The surface this antibody covered was mostly a stretch of strands and loops, with the edge of a helix at one side. It mixed exposed hydrophobic side chains with acidic ones, and it belonged to a VOC domain-containing protein, possibly a single domain of a longer chain.

Here is the target: MSTSSKVVAWFEIPSVDFDRAVRFYEAALDVKLNVQEIGGQPIAVFGYEEPATGGAIVHSPSMTPTGDGVLVYLNAQPNVDATLARVEKAGGKTDGPVIKLPQDIGYIAFFTDTEGNRLGLHSRTNG

And here is the starting antibody Fv: VH: QVQLKESGPGILQPSQTLSLTCSFSGFSMNKRTFSISWIRQPSGKGLEWLAHINYKDKKHYNPSLKSRLKISKDTSNNQVFLKITSVDTADTATYYCVQLAEGYWGQGTSVTVSS VL: DIVLTQSPGSLAVSLGQRATISCRASESSPFEFFIFFHWYQQKPGQPPKLLIYRASLRISGIPDRFSGSGSRTDFTLTINPVEADDVATYYCQQSSKDTLTFGAGTKLEIK

Predicted structure:
Amino acid sequence: MSTSSKVVAWFEIPSVDFDRAVRFYEAALDVKLNVQEIGGQPIAVFGYEEPATGGAIVHSPSMTPTGDGVLVYLNAQPNVDATLARVEKAGGKTDGPVIKLPQDIGYIAFFTDTEGNRLGLHSRTNG
Amino acid sequence: QVQLKESGPGILQPSQTLSLTCSFSGFSMNKRTFSISWIRQPSGKGLEWLAHINYKDKKHYNPSLKSRLKISKDTSNNQVFLKITSVDTADTATYYCVQLAEGYWGQGTSVTVSS
Amino acid sequence: DIVLTQSPGSLAVSLGQRATISCRASESSPFEFFIFFHWYQQKPGQPPKLLIYRASLRISGIPDRFSGSGSRTDFTLTINPVEADDVATYYCQQSSKDTLTFGAGTKLEIK
Repeated sequence: MSTSSKVVAWFEIPSVDFDRAVRFYEAALDVKLNVQEIGGQPIAVFGYEEPATGGAIVHSPSMTPTGDGVLVYLNAQPNVDATLARVEKAGGKTDGPVIKLPQDIGYIAFFTDTEGNRLGLHSRTNG
Repeated sequence: QVQLKESGPGILQPSQTLSLTCSFSGFSMNKRTFSISWIRQPSGKGLEWLAHINYKDKKHYNPSLKSRLKISKDTSNNQVFLKITSVDTADTATYYCVQLAEGYWGQGTSVTVSS
Repeated sequence: DIVLTQSPGSLAVSLGQRATISCRASESSPFEFFIFFHWYQQKPGQPPKLLIYRASLRISGIPDRFSGSGSRTDFTLTINPVEADDVATYYCQQSSKDTLTFGAGTKLEIK
């Protein structure tokens, strides 16, 4: 199975408070993260199966959360509005309205997480 | 502010047990980022990792020294301990406690095993 | 256990020149996207200071004349140009799942 056409192979979300970030994303995305410790340093891996793109929440002295960085759109299927509601309940902040895109691309929205990172959301439907 | 401070006996005799204490403040023992390592350095020589302990009391030891090492923690007093049994002159070193996830090192405590 | 072999053991470099320090691991890390390999600087009488995280990422406040490169088993620290303040011993460090190991160190001096 080839994944050579993927643009994104892996993504990382930096955290100031690793435990808070894990709780936030588990609640916001309604998922369980795979938390591991390597050499005394924790990482929290999002569940994925090849060929899907995976990623992690990290805590690192070399990566600081920012709202001005690369914008990653997380999967919010089937409903961006429901994901945004969970984002706010979990302590994140919605950044603007849900936007319907043309040509059946779907719906997008933006939020700031508990760490200060700005991220996007995407779903094909909103209902 | 994160602070780490090592304390120990300074001088001890061969065959005794070396007991070291790391006292710290400015971070929580209940966070998944909590991990304290002990690293030692003989005078003029390189660094040697000894052990670490995490927030759930999971422990890992340097395999070459494992039979002589015990690491533990006291959450009530924000302390981590290291014991090294049956010391000899090869255990003479500066001992550091280190919070690796945050990159913080203590100033070290000197230990001499005199014959 | 991963053994780290640093070379050279000591290095004398003129001010303004380039210093290159190598570290070879006895086996590569099994982690697909995570390189748990770091560089430290230690000046006399001080604890080590983290310079480079994950092989190539400079820590905040570290000048860009310090750079790290490499992957799998072969890693390099480059200092270019060398300044008087760079006199120190440099250590590589690698983490496995359960253990940490350090290289033996490279002492940098100005000739």

Numbering is sequential along each chain, and any residue I don't call heavy or light is the target's. The structures and effects I describe were computed, so take them as plausible predictions that no measurement has verified.

At the start, the heavy chain lay against Phe18, Asp19, Glu37 and His59. Phenylalanines in light CDR1 covered Trp10, Ile38 and Ile43, while light CDR2 reached Glu12, Pro61 and Ser62. Each variant was compared with the parent sequence, meaning the best design up to that point.

We began with heavy E102H and light F34E, Y53L and L57T, and the complex was likely far looser than the parent's. The variant had no reliable pose. Light Phe34 had rested on Trp10, Ile43, Ala56 and Val58, an unwelcoming place for a charge, but the hydrogen bonds from heavy Glu102 to His59 and light Tyr53 to Gln41 were also at stake, so no single edit could be blamed.

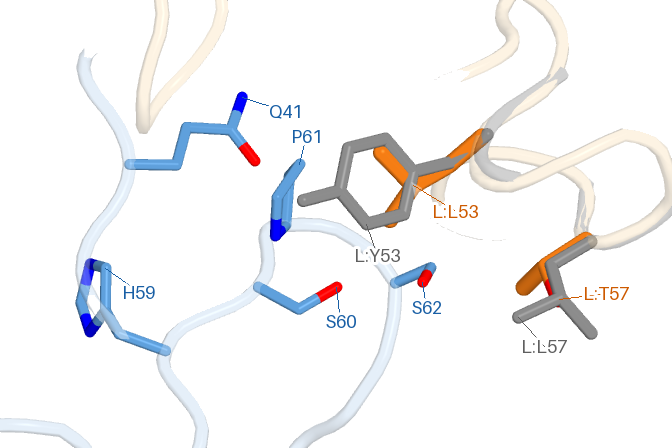
Light Y53L and L57T laid onto the earlier pose near Gln41 and Ser62, with old side chains gray, new ones orange and target residues blue. In every panel, a dashed line is a polar contact in that particular model; a bond that most other predictions lack is treated as absent in the text.

The light F31N, F34L, I35V and K97Y edits were predicted to spare affinity. Light Leu34 still touched Trp10 and Ile43, though no longer Ala56 or Val58. Light Asn31 let go of Ile38, which light Tyr97 picked up, and light Val35 stayed clear of the target. Losses and gains may have cancelled, and the parent stayed.

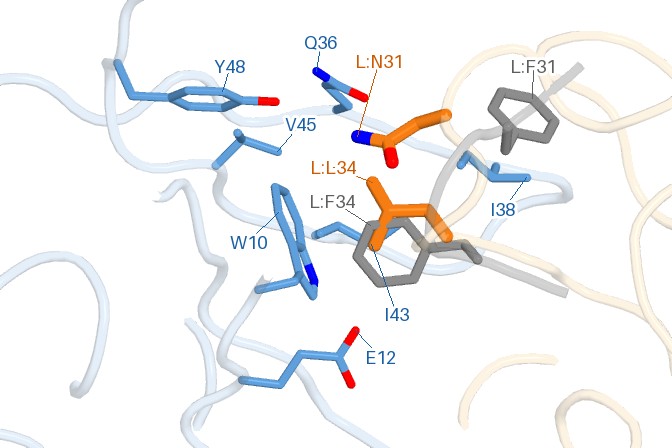
Light F34L and F31N near Trp10, Ile38 and Ile43.

Next came heavy E102Q with light F34W, Y53T and R54I, a large predicted regression from the parent sequence. No dependable pose emerged. Isoleucine could not replace the salt bridge from light Arg54, in CDR2, to Glu12, and tryptophan may have crowded the hydrophobic patch, though neither idea was tested alone.

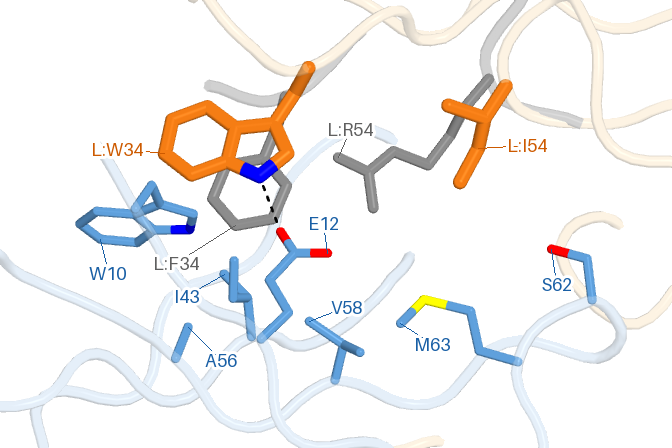
Light F34W and R54I near Trp10, Glu12 and Ile43.

Heavy R32E with light L57V was a predicted loss for binding, and its pose was uncertain. Heavy Arg32, in CDR1, had lain along Phe18 and Val35 and formed a salt bridge with Asp19, whereas light Leu57 only grazed Ser62. Placing an acid beside Asp19 seemed the likelier cause.

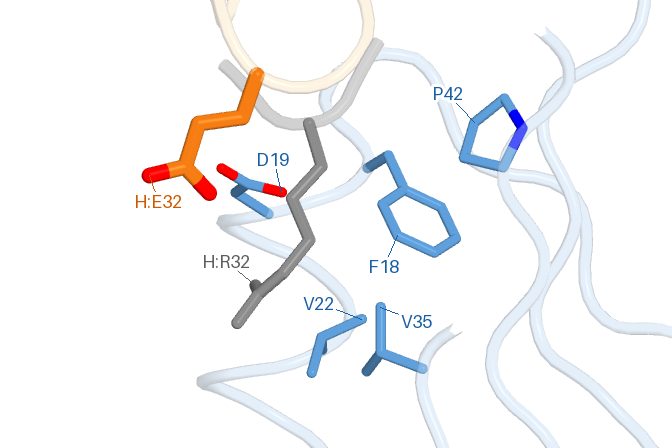
Heavy R32E near Phe18, Asp19 and Val35.

Light F34L with R54A was evaluated, and the prediction was strongly unfavorable, with no settled pose. Leucine at light 34 had been tolerated earlier, in different company, so suspicion fell on losing the salt bridge from light Arg54 to Glu12.

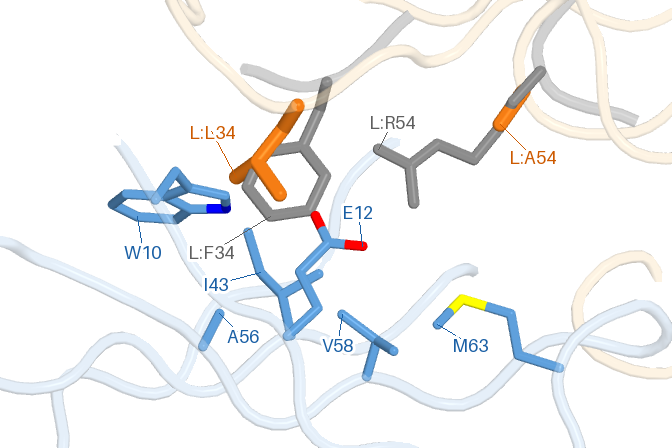
Light F34L and R54A near Trp10, Glu12 and Ile43.

With light F33Y, modelled binding held steady. This CDR1 ring stayed on Trp10 but left Ala9, and light Ile59 slipped off Ser62. The added hydroxyl apparently cost little, but the edit was not kept.

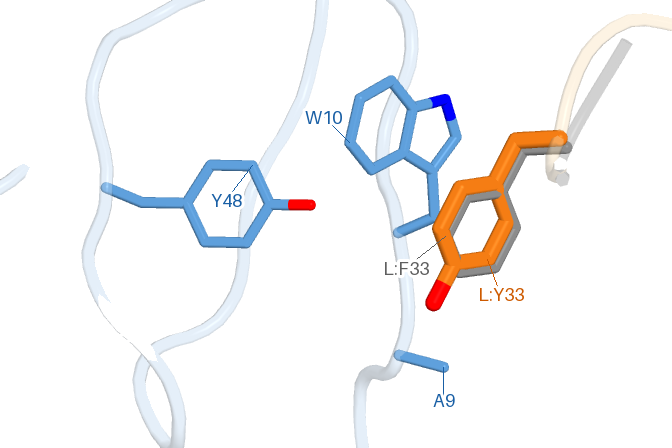
Light F33Y near Ala9, Trp10 and Tyr48.

The complex bearing heavy N54Q was likely no different from the parent's. Heavy Asn54, in CDR2, had hydrogen-bonded to Glu37, while the longer glutamine only brushed Glu37, Gly39 and Gly40. That bond seemed dispensable here, and the parent was retained.

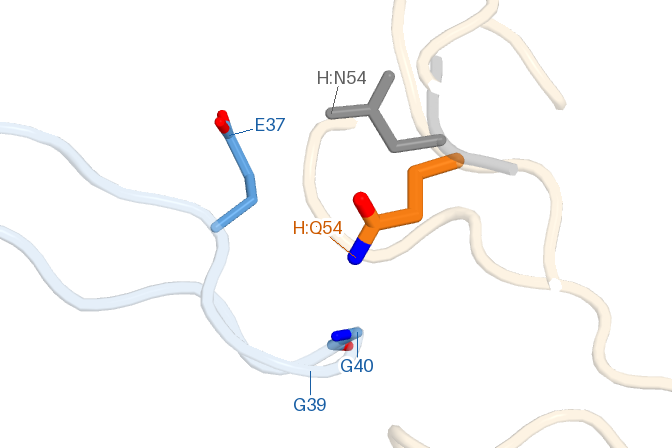
Heavy N54Q near Glu37, Gly39 and Gly40.

The heavy A101L and light F33V edits were predicted to compromise affinity severely, and the model could not place the antibody with confidence. Heavy Ala101, in CDR3, had sat just off Gly40, Gln41, His59 and Pro61, perhaps with no room for leucine. Valine also removed the ring that lay against Trp10, so either edit could have mattered.

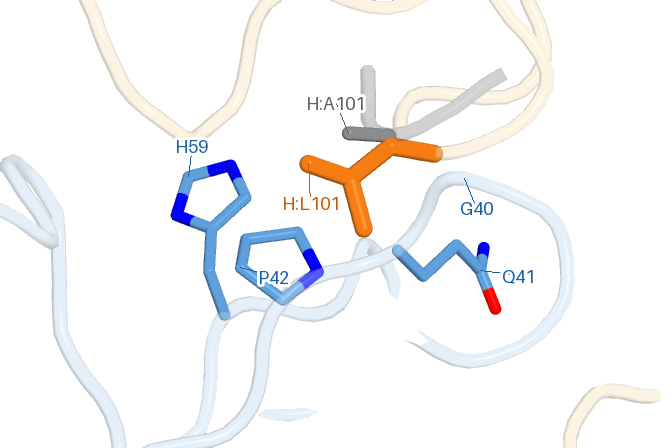
Heavy A101L near Gly40, Gln41 and His59.

Then came heavy F34M with light F31Y, F36L and S95D, a predicted regression that left the pose unresolved. Light Phe31 and Phe36 had both leaned on Ile38, and light Ser95 lay near Gly39. Disturbing that hydrophobic cover while adding a charge nearby might explain the result. Heavy Phe34 had hardly reached Glu37.

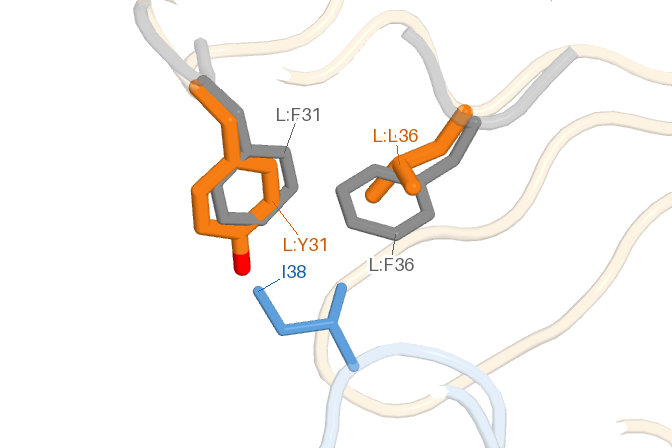
Light F31Y and F36L near Ile38.

Light F31L, F36Y, S95G and L100I together were computed to be binding-neutral. Light Leu31 and Tyr36 both held Ile38, the tyrosine also reached Gln41, and light Gly95 and Ile100 remained beside Gly39. Ile38 seemed to accept different shapes of hydrophobic cover. The parent stayed.

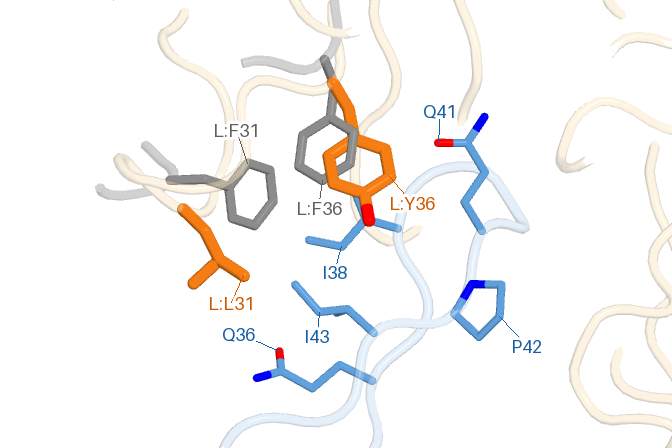
Light F36Y and F31L near Ile38, Gln41 and Ile43.

Light Y53G was evaluated alone, and the predicted effect on binding was favorable. This framework tyrosine had hydrogen-bonded to Gln41 and pressed against Ser60, Pro61 and Ser62, yet glycine made no lasting contact. The contacts did not explain the gain, though removing bulk may have let neighboring loops settle. This variant became the parent sequence.

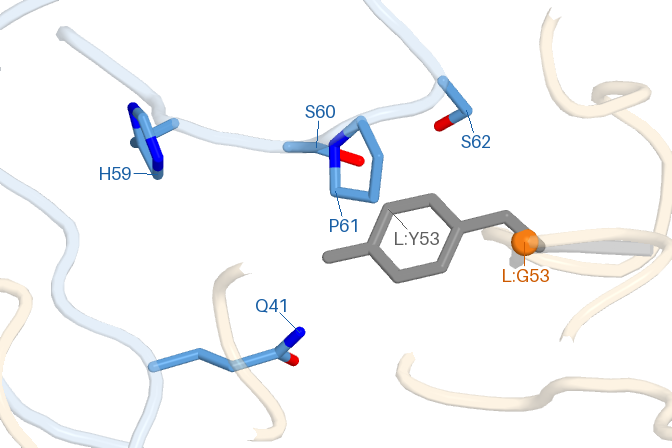
Light Y53G near Gln41, Ser60, Pro61 and Ser62.

With heavy N54D and light L57P, predicted binding weakened sharply, and no trustworthy pose remained. Aspartate replaced a hydrogen-bond donor to Glu37 with a like charge. Light Leu57 had by now come to rest on Met63, and proline could have disturbed that contact or bent CDR2. Both explanations stayed open.

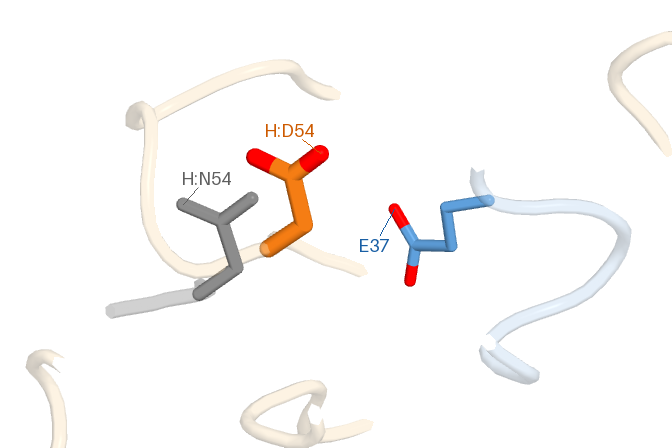
Heavy N54D near Glu37.

The complex bearing heavy R32K and light F33Y was likely tighter than the parent's. Heavy Lys32 kept the arginine's contacts, including the salt bridge to Asp19, and light Tyr33 again held Trp10 without Ala9. Elsewhere, heavy His52 traded its contact with Gly39 for a hydrogen bond to Glu37, and light Phe31 reached Gln36 and Val45. Light F33Y had been neutral on an earlier parent, so the gain may have come from the lysine or from the combination. Both edits were carried forward.

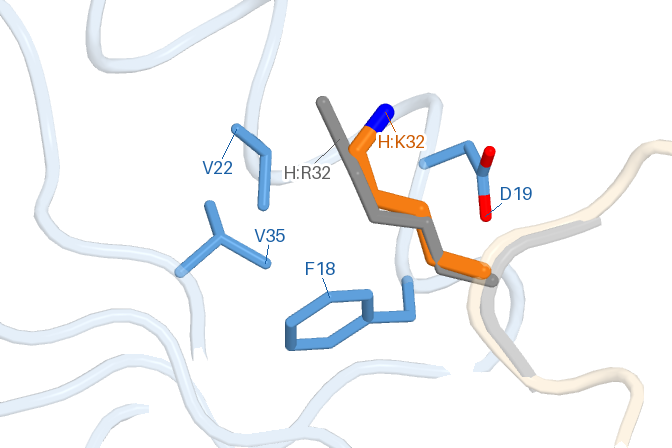
Heavy R32K near Phe18, Asp19 and Val35.

The heavy K31S, T33S and E102L edits, together with light G53S, were predicted to boost affinity. Heavy Ser31 gave up a salt bridge to Asp17 but removed a positive charge near Arg23. Heavy Ser33 kept Phe18 and Pro42 while leaving His59, and heavy Leu102 exchanged a hydrogen bond to His59 for packing along His59, Ser60 and Pro61. Light Ser53 hydrogen-bonded to Ser62. Heavy Ala101 gained a backbone bond to Gly40, while heavy Lys32 lost its salt bridge. A closer fit may have outweighed the lost charge pairs, and the whole set entered the parent sequence.

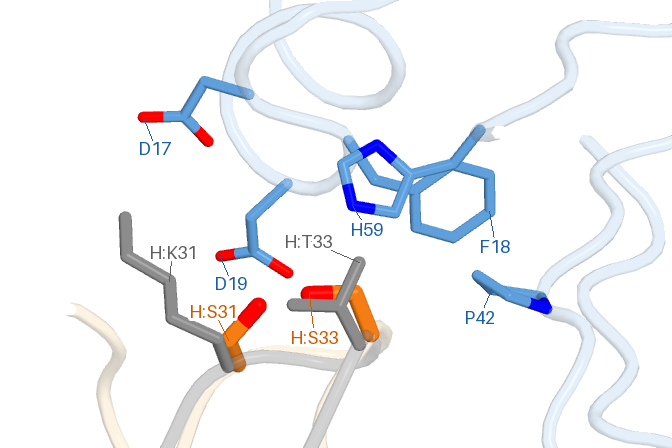
Heavy T33S and K31S near Asp17, Phe18, Asp19 and Pro42.

Next was heavy Y55W with light L100T, a predicted improvement on the parent sequence. Heavy Trp55, in CDR2, only skimmed Val35, and light Thr100, in CDR3, gave up the leucine's contact with Gly39. Heavy Ala101 now nestled against Gly40 and Gln41, although heavy CDR3 lost backbone hydrogen bonds to both. These contacts offered no clear reason for the gain. Both edits were kept.

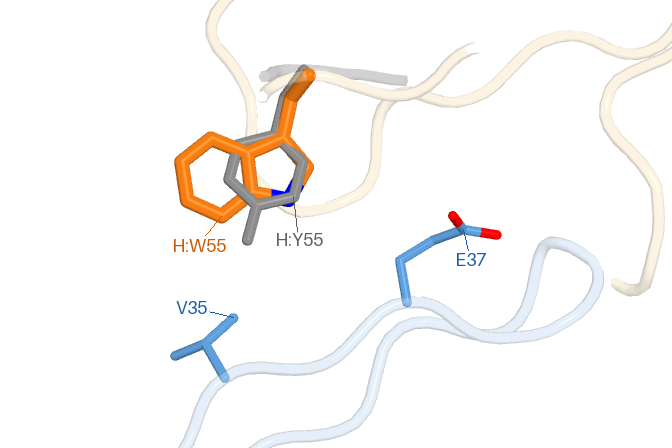
Heavy Y55W near Val35 and Glu37.

Light F36G was a predicted loss for binding. The CDR1 ring had spanned Ile38, Gln41 and Ile43, whereas glycine scarcely reached Ile38, and light Phe31 also came off Val45. Since this edit stood alone and tyrosine had been tolerated here, the position probably needed bulk to cover those isoleucines. The parent was retained.

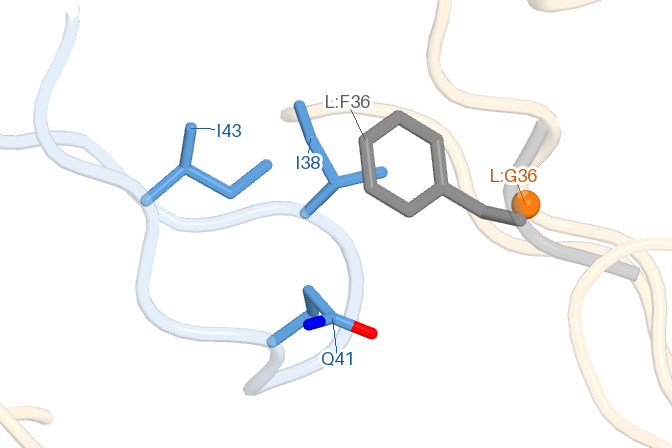
Light F36G near Ile38, Gln41 and Ile43.

So the best design was the variant that added heavy Y55W and light L100T. Relative to the start, it carried heavy K31S, R32K, T33S, Y55W and E102L, and light F33Y, Y53S and L100T. It was predicted to bind far better, and its interface was modelled with confidence.

Here is its sequence: VH: QVQLKESGPGILQPSQTLSLTCSFSGFSMNSKSFSISWIRQPSGKGLEWLAHINWKDKKHYNPSLKSRLKISKDTSNNQVFLKITSVDTADTATYYCVQLALGYWGQGTSVTVSS VL: DIVLTQSPGSLAVSLGQRATISCRASESSPFEYFIFFHWYQQKPGQPPKLLISRASLRISGIPDRFSGSGSRTDFTLTINPVEADDVATYYCQQSSKDTTTFGAGTKLEIK

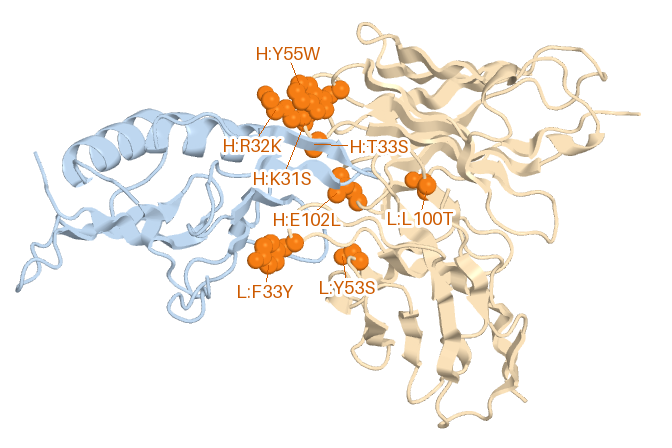
The whole final complex, with the target pale blue, the binder pale orange and side chains that differ from the start as orange spheres.

What, then, did this target want? The predictions favored broad hydrophobic cover from light CDR1: a ring at light 33 on Trp10, phenylalanine or perhaps leucine at light 34 over Trp10 and Ile43, and bulky side chains at light 31 and 36 around Ile38. They favored arginine at light 54 opposite Glu12, lysine or arginine at heavy 32 along Phe18 and Asp19, and neutral hydrogen-bond donors at heavy 52 and 54 facing Glu37. Light 53 did best as glycine or serine. Serines at heavy 31 and 33 and leucine at heavy 102, against His59, belonged to the best design, although they were only tried as a group.

The clearest thing to avoid was stripping the side chain from light 36. With less certainty, because the edits came in combination, the predictions also argued against acids facing Asp19, Glu37 or the hydrophobic patch, against losing the partner for Glu12, and against enlarging heavy Ala101.